# Side-chain changes in a minibinder against a CopM family metallochaperone

Target, a CopM family metallochaperone from Gammaproteobacteria: MKSTPLLFLVAAALSTYLWAADPDANPNIEQMHKDYMAPMSQMSESMHKGVMADDPDVAFASGMLAHHEGAVAMAKVQLKYGKDAQMRKLAENVIKTQEAEIVEMKAWLAKHPASGH

Starting binder, 93 residues: MTPRERAREILREFAEEAREIEDLARRTFEENPDLSEQQMEDVYVYLLDALAELLRIVEREAPDYADLLEEAYEIKPETIAGIYEAMEEARAR

Here is the predicted structure of the unmutated complex.
């Protein structure tokens, strides 16, 4: 089961994007609002479920994992629509740092399964 | 092949693919010195999304091997940092 076809498609799509990219794509404010709402809805549901774990450490890791996934998604929306250099830089850093924290929490959770009850 | 041996093969492939994504990022920025800020950020996000999809394959195909998942989880943030460094180097040029 190789991912070689996926990487080939990734590279091809990237080359096509750079070749044909329209750097002035019109912003769609209604679409921006929709793009924010989807990850926010998922985040709220997943955070609520995560913090209800009986183990306080599991509750933290599970709840914060959901929060970080939502925050990364929102940062990507900022990079899709935002124009301010300071806010774009903030979004880049949110993605980098919180992606690292996401995997830290995932790794911890994989070694600390939820209570059997 | 045992399920654990298959999982280790999947992890090995992921590690190679992560290196290839980082190399692709570096080549893209080097070969396209005139990218706008928006275009550089689009490359950054696009490649991170590809890396995330590759990791989801590992999680789906080898869910029961926490030690192997931990190795995959260590690779992802290192790769993201490398892509980010490549973007910052491109900006400095």
């Amino acid at each position: 089961m190789k991912s070689t076809p996926l990487l080939f498609l990734v590279a091809a799509a990237l080359s096509t994007y750079l070749w044909a990219a329209d750097p002035d794509a019109n912003p769609n404010i209604e679409q921006m609002h929709k793009d924010y709402m989807a990850p926010m809805s998922q985040m709220s549901e997943s955070m609520h479920k995560g913090v209800m774990a009986d183990d306080p450490d599991v509750a933290f890791a599970s709840g914060m994992l959901a929060h970080h996934e939502g925050a990364v998604a929102m940062a990507k929306v900022q990079l899709k629509y935002g124009k301010d250099a300071q806010m774009r830089k903030l979004a880049e850093n949110v993605i980098k740092t919180q992606e690292a924290e996401i995997v830290e929490m995932k790794a911890w959770l994989a070694k600390h399964p939820a209570s059997g009850h | 092949m045992t399920p654990r041996e298959r999982a280790r093969e999947i992890l090995r492939e992921f590690a190679e693919e992560a290196r290839e994504i980082e190399d692709l990022a570096r080549r893209t920025f080097e070969e396209n010195p005139d990218l706008s800020e928006q275009q550089m950020e689009d490359v950054y996000v696009y490649l991170l999304d590809a890396l995330a999809e590759l990791l989801r394959i590992v999680e789906r195909e080898a869910p029961d091997y926490a030690d192997l998942l931990e190795e995959a989880y260590e690779i992802k943030p290192e790769t993201i940092a490398g892509i980010y460094e490549a973007m910052e180097e491109a900006r400095a040029r």

The site had a largely nonpolar stretch, from target Leu6 to Tyr17, and a charge-rich helical surface extending to Lys111. Binder helix 1 lay against the first, helix 3 against the second, and helix 2 touched both. All structures and binding effects here are model predictions, not experimental findings. Each mutant was built on the current lead, initially the starting binder, and compared with it.

## Q38E

Binder Gln38, in helix 2, hydrogen-bonded to the backbone of target Leu79. The Q38E mutant was predicted to bind less avidly than the current lead. Glu38 gained a salt bridge to target Lys83, but the backbone bond disappeared, as did binder Tyr44's contacts with target Glu92. Glutamate lacks glutamine's amide donor, which may explain the loss.

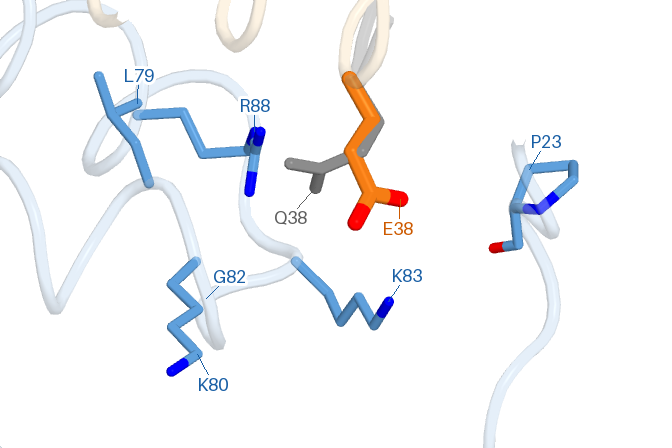
Q38E near target Leu79 and Lys83, with the old side chain gray, the new one orange and target residues blue. Only one of the repeated predictions is pictured each time, with dashes for its possible hydrogen bonds; the description keeps to bonds found in a majority of the models.

## L24W + E61I

Binder Leu24, in helix 1, packed against target Ala11 and Leu14; Glu61, in helix 2, made no lasting contact. The mutant's predicted grip loosened sharply, and no reliable complex emerged. Tryptophan may have been too bulky for this close fit, although neither change was tested alone.

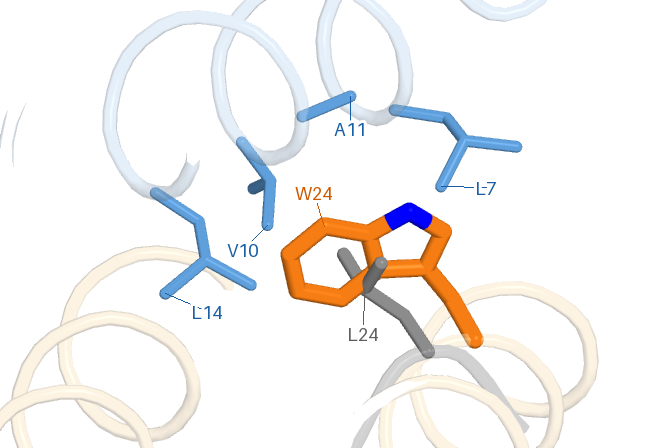
L24W beside target Leu7, Val10, Ala11 and Leu14.

## E41A + I57V

In helix 2, binder Glu41 touched target Leu79, paired with Arg88 and lay near the like-charged Glu92; Ile57 had no regular partner. Carrying E41A + I57V, the binder was severely impaired in predicted binding. Its placement was uncertain, leaving no contacts to show which change was responsible.

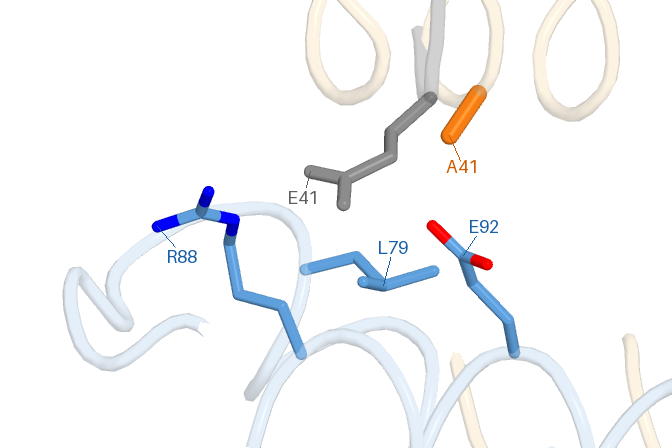
E41A, overlaid on the earlier design's pose, with target Leu79, Arg88 and Glu92.

## V43R + Y44F

In helix 2, binder Val43 touched target Leu14, while Tyr44 packed against Glu92 and Ile95 and hydrogen-bonded to the Glu92 backbone. Together, the changes pushed predicted binding steeply downward, with no dependable pose. Either a charge beside leucine or the missing tyrosine hydroxyl could have contributed.

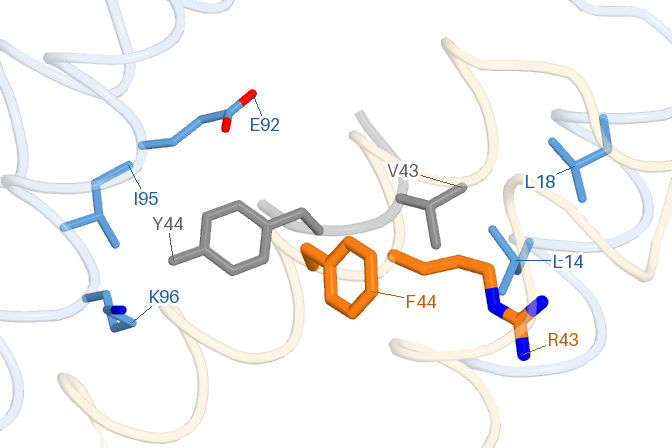
V43R + Y44F, overlaid on the earlier design's pose, with target Leu14, Glu92 and Ile95.

## Q38W

This change again replaced the binder glutamine bonded to the target Leu79 backbone. In silico, affinity declined relative to the current lead. Trp38 rested on target Lys80 and Tyr81, but the backbone bond and binder Tyr44's contacts with target Glu92 were lost. Both replacements thus suggested that glutamine helped seat helix 2.

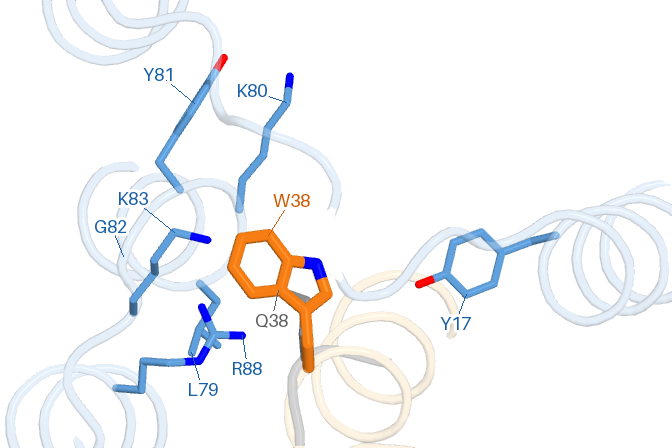
Q38W near target Leu79, Lys80 and Tyr81.

## A52K

Binder Ala52, in helix 2, had no persistent target contact. The A52K mutant was expected to bind more avidly and became the current lead. Lys52 formed salt bridges with target Glu69 and Glu99, and binder Gln38 gained a hydrogen bond to target Arg88. Reaching the two acids probably outweighed the proximity of target Lys76 in this design.

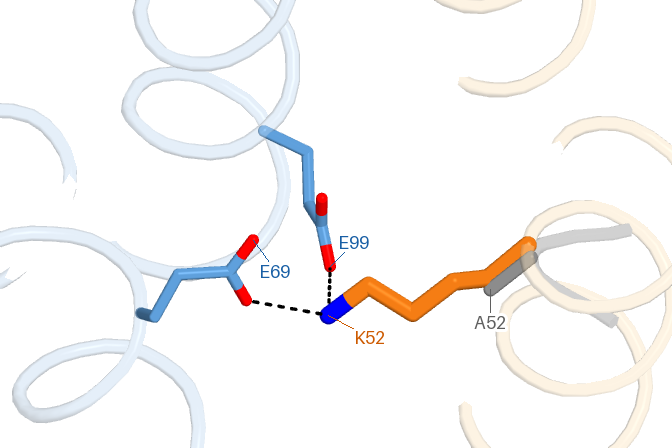
A52K with target Glu69 and Glu99.

## Y46I + K76Y

Binder Tyr46, in helix 2, packed against target Val10 and Leu14 and hydrogen-bonded to the Val10 backbone. Binder Lys76, in helix 3, paired with target Glu99 and touched Val103. The predicted grip tightened, and both changes entered the current lead.

Ile46 contacted target Leu14 and Tyr17, while Tyr76 hydrogen-bonded to Glu99 and lay against it and Val103. Better packing at either position could explain the gain.

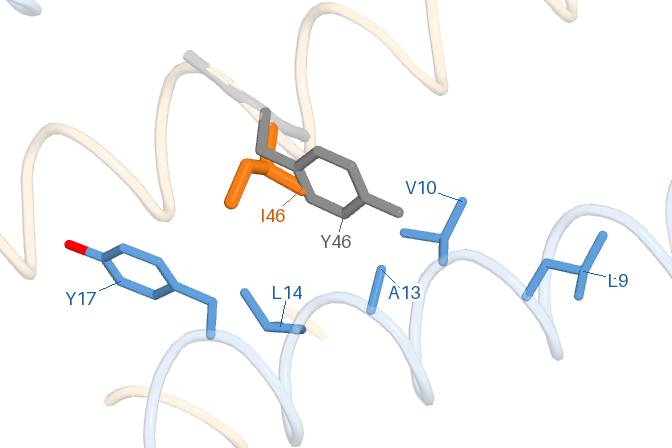
Y46I among target Val10, Leu14 and Tyr17.

## T28V + I46M

Binder Thr28, in helix 1, touched target Leu14, and Ile46 touched Leu14 and Tyr17. With these changes, predicted binding was essentially unaltered, and the current lead stood. Val28 only grazed target Leu14 and Leu18; Met46 kept isoleucine's partners and added Ala13. This patch apparently accepted more than one aliphatic shape.

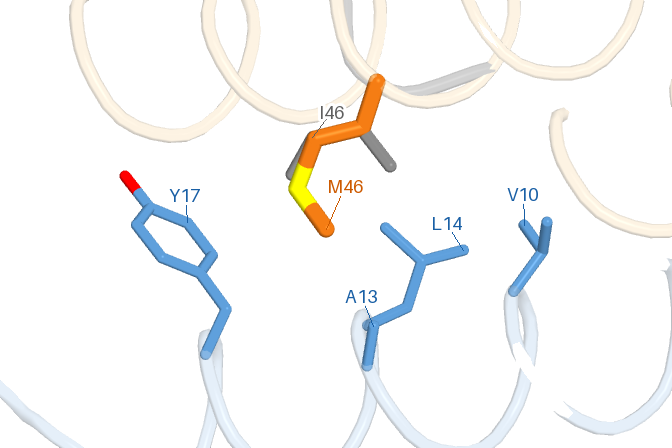
I46M beside target Ala13, Leu14 and Tyr17.

## A66V

Binder Ala66, in helix 3, lightly brushed target Ala110 and Lys111. A66V moved predicted binding neither up nor down and was not adopted. Valine packed against both residues, but the added contact at the edge of the site evidently counted for little.

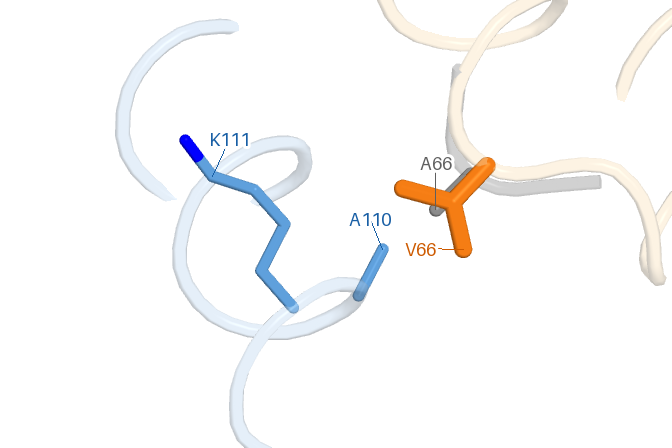
A66V with target Ala110 and Lys111.

## K52L + M87S

Binder Lys52 bridged target Glu69 and Glu99, and Met87, in helix 3, packed against Glu92. Computed affinity fell far below that of the current lead. Leu52 only skimmed target Lys76, Ser87 had no regular partner, and binder Tyr44 lost its bond to the target backbone. The combined loss of charge pairing and packing probably exceeded small gains elsewhere.

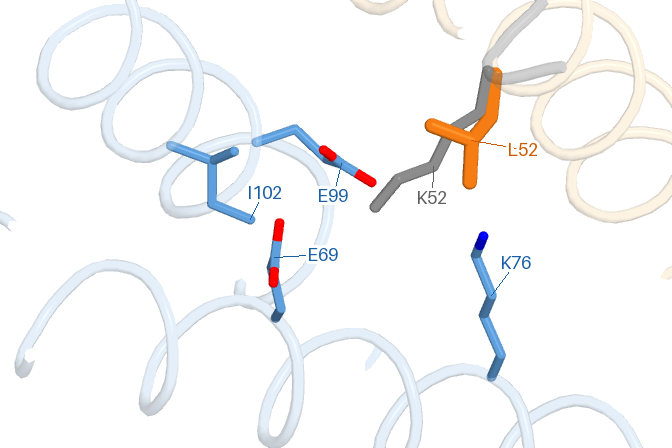
K52L near target Glu69, Lys76 and Glu99.

## Y73N + M87L

In helix 3, binder Tyr73 covered target Val103, Lys106 and Ala107, while Met87 touched Glu92. The mutant was predicted to bind far less avidly and could not be placed reliably. Small, polar asparagine was unlikely to replace the ring's packing, but the methionine change may also have mattered.

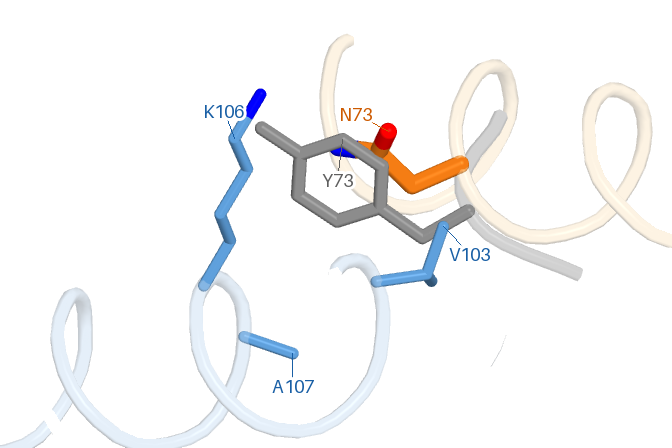
Y73N with target Val103, Lys106 and Ala107.

## E17D + E59L

Binder Glu17, in helix 1, hydrogen-bonded to target Ser3 and packed against it and Leu7; Glu59, in helix 2, paired with Lys106. The modelled grip loosened. The shorter Asp17 kept the hydrogen bond and Leu7 contact but lost the Ser3 packing, and Leu59 hardly reached Lys106. The missing salt bridge was a plausible, unisolated cause.

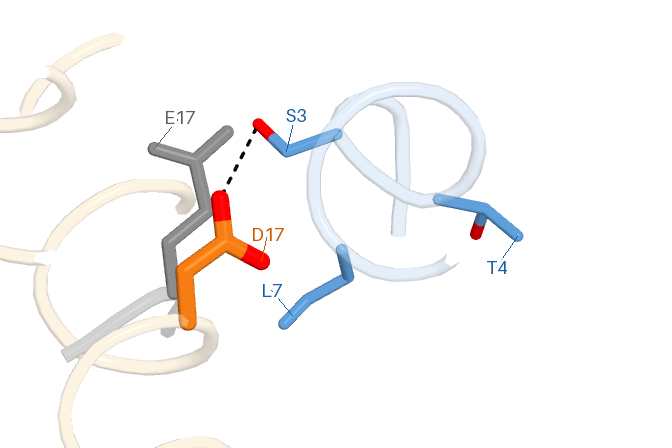
E17D beside target Ser3, Thr4 and Leu7.

## K52M + Y65F

Binder Lys52 paired with target Glu69 and Glu99, whereas Tyr65, in a loop, made no consistent contact. Carrying both changes, the binder was impaired in predicted binding. Met52 just brushed target Lys76 and Glu99, and Phe65 found no partner. The lost salt bridges may have mattered in this background, though an indirect effect of Phe65 remained possible.

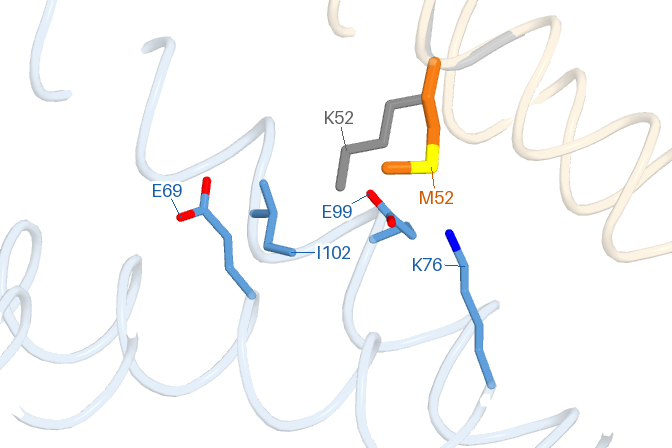
K52M near target Glu69, Lys76 and Glu99.

## E41G + A66V

Binder Glu41 touched target Leu79, paired with Arg88 and lay near Glu92; Ala66 grazed Ala110 and Lys111. The pair pushed predicted binding upward, and this mutant became the current lead. Gly41 scarcely touched target Arg88, but the binder Glu37 backbone now hydrogen-bonded to it. Val66 packed against both its target neighbors.

Since A66V alone had been neutral, E41G probably drove the gain, alone or with valine. Relief of repulsion from target Glu92 was not a sufficient explanation, because E41A + I57V had also removed that charge. Glycine may have allowed a closer approach, or I57V may have caused the earlier loss.

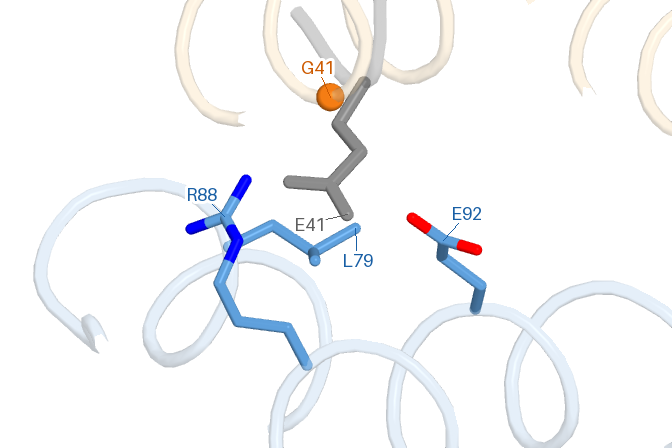
E41G with target Leu79, Arg88 and Glu92.

## Q39E

Binder Gln39, in helix 2, lay against target Tyr17. In silico, the mutant's affinity was on par with the current lead, which was retained. Glu39 touched target Ala21 instead, apparently an even trade.

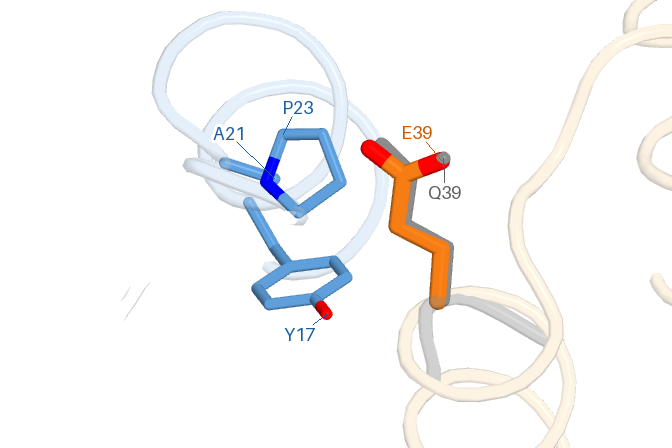
Q39E near target Tyr17, Ala21 and Pro23.

## E61D + A81S

Binder Glu61 had no stable contact, and Ala81, in helix 3, grazed target Lys96. The mutant was expected to bind about as well as the current lead and was not kept. Both replacements stayed similarly peripheral, which probably explained the tolerance.

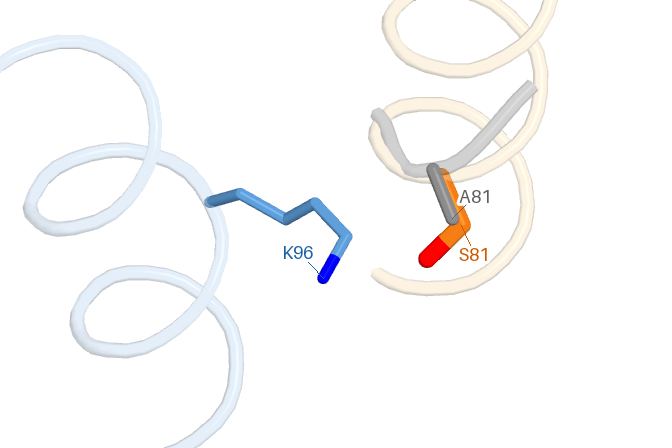
A81S beside target Lys96.

## K52T + E61M

Binder Lys52 bridged target Glu69 and Glu99; Glu61 lacked a steady partner. The predicted grip neither tightened nor loosened, leaving the current lead in place. Thr52 hardly touched target Glu99, Met61 gained no partner, and binder Leu48 newly packed against target Ile95. That packing or the altered background may have compensated, but the lysine's salt bridges were evidently not always needed.

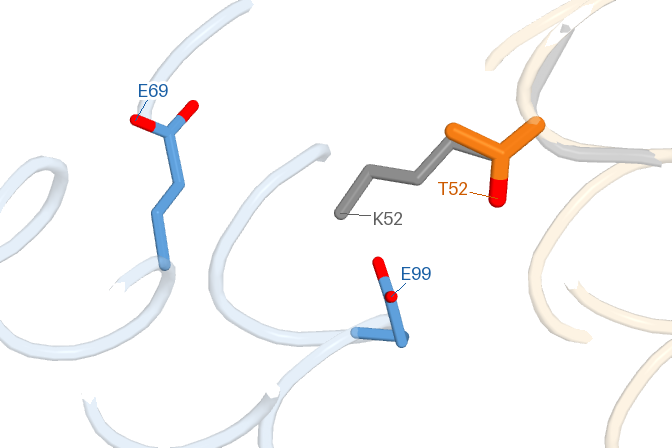
K52T with target Glu69 and Glu99.

## N32Y

Binder Asn32, in a loop, brushed target Leu18. Carrying N32Y, the binder was about unchanged in predicted binding, and the change was not adopted. Tyr32 packed against Leu18, but contact from a possibly mobile loop seemed to add little.

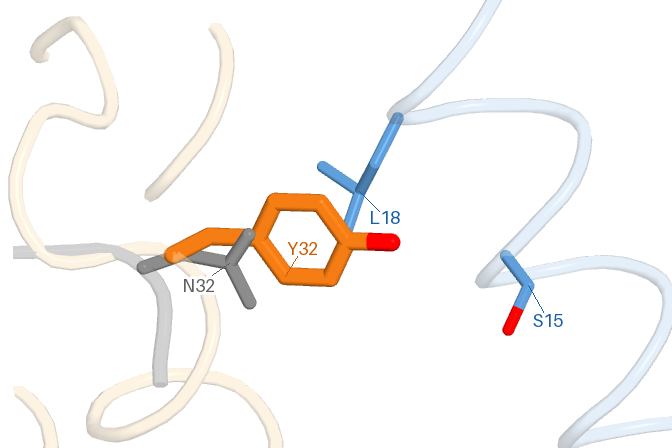
N32Y near target Ser15 and Leu18.

## Final design and target preferences

The best design carried E41G + Y46I + A52K + A66V + K76Y. It was predicted to bind far better than the starting binder, with a confidently modelled interface.

Final binder: MTPRERAREILREFAEEAREIEDLARRTFEENPDLSEQQMGDVYVILLDALKELLRIVEREAPDYVDLLEEAYEIYPETIAGIYEAMEEARAR

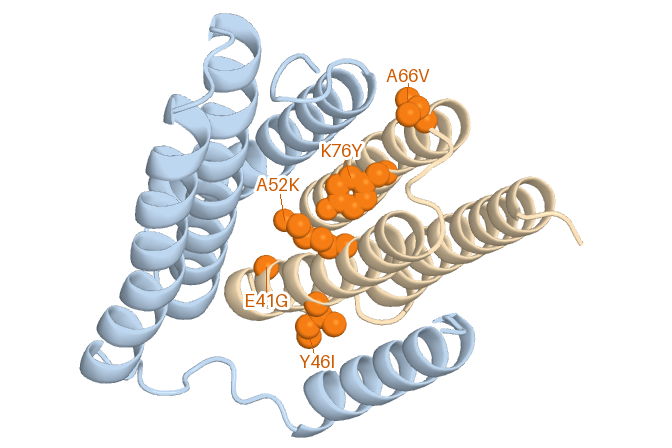
The final complex, with the target pale blue, the binder pale orange and changed side chains as orange spheres.

The predictions favored aliphatic side chains against the target's nonpolar stretch: binder Leu24 and Val43 on Leu14, and isoleucine or methionine at 46 by Tyr17. On the charge-rich surface, they favored designs with tyrosines at binder positions 44, 73 and 76, covering target Ile95 and Val103, and with Met87 against Glu92. Most of this evidence came from paired changes.

Among polar contacts, the predictions favored binder Gln38 bonded to the target backbone and Glu59 opposite target Lys106. Lysine at binder position 52 suited target Glu69 and Glu99, although a threonine mutant later matched it. Glycine was preferred at 41, alongside Val66.

The predictions argued against glutamate or tryptophan at binder position 38 and, less certainly, against bulk at 24, charge at 43, leucine or methionine at 52, and loss of the Tyr44 hydroxyl or Tyr73 ring. Extra peripheral packing at 32 or 66 brought no predicted benefit on its own.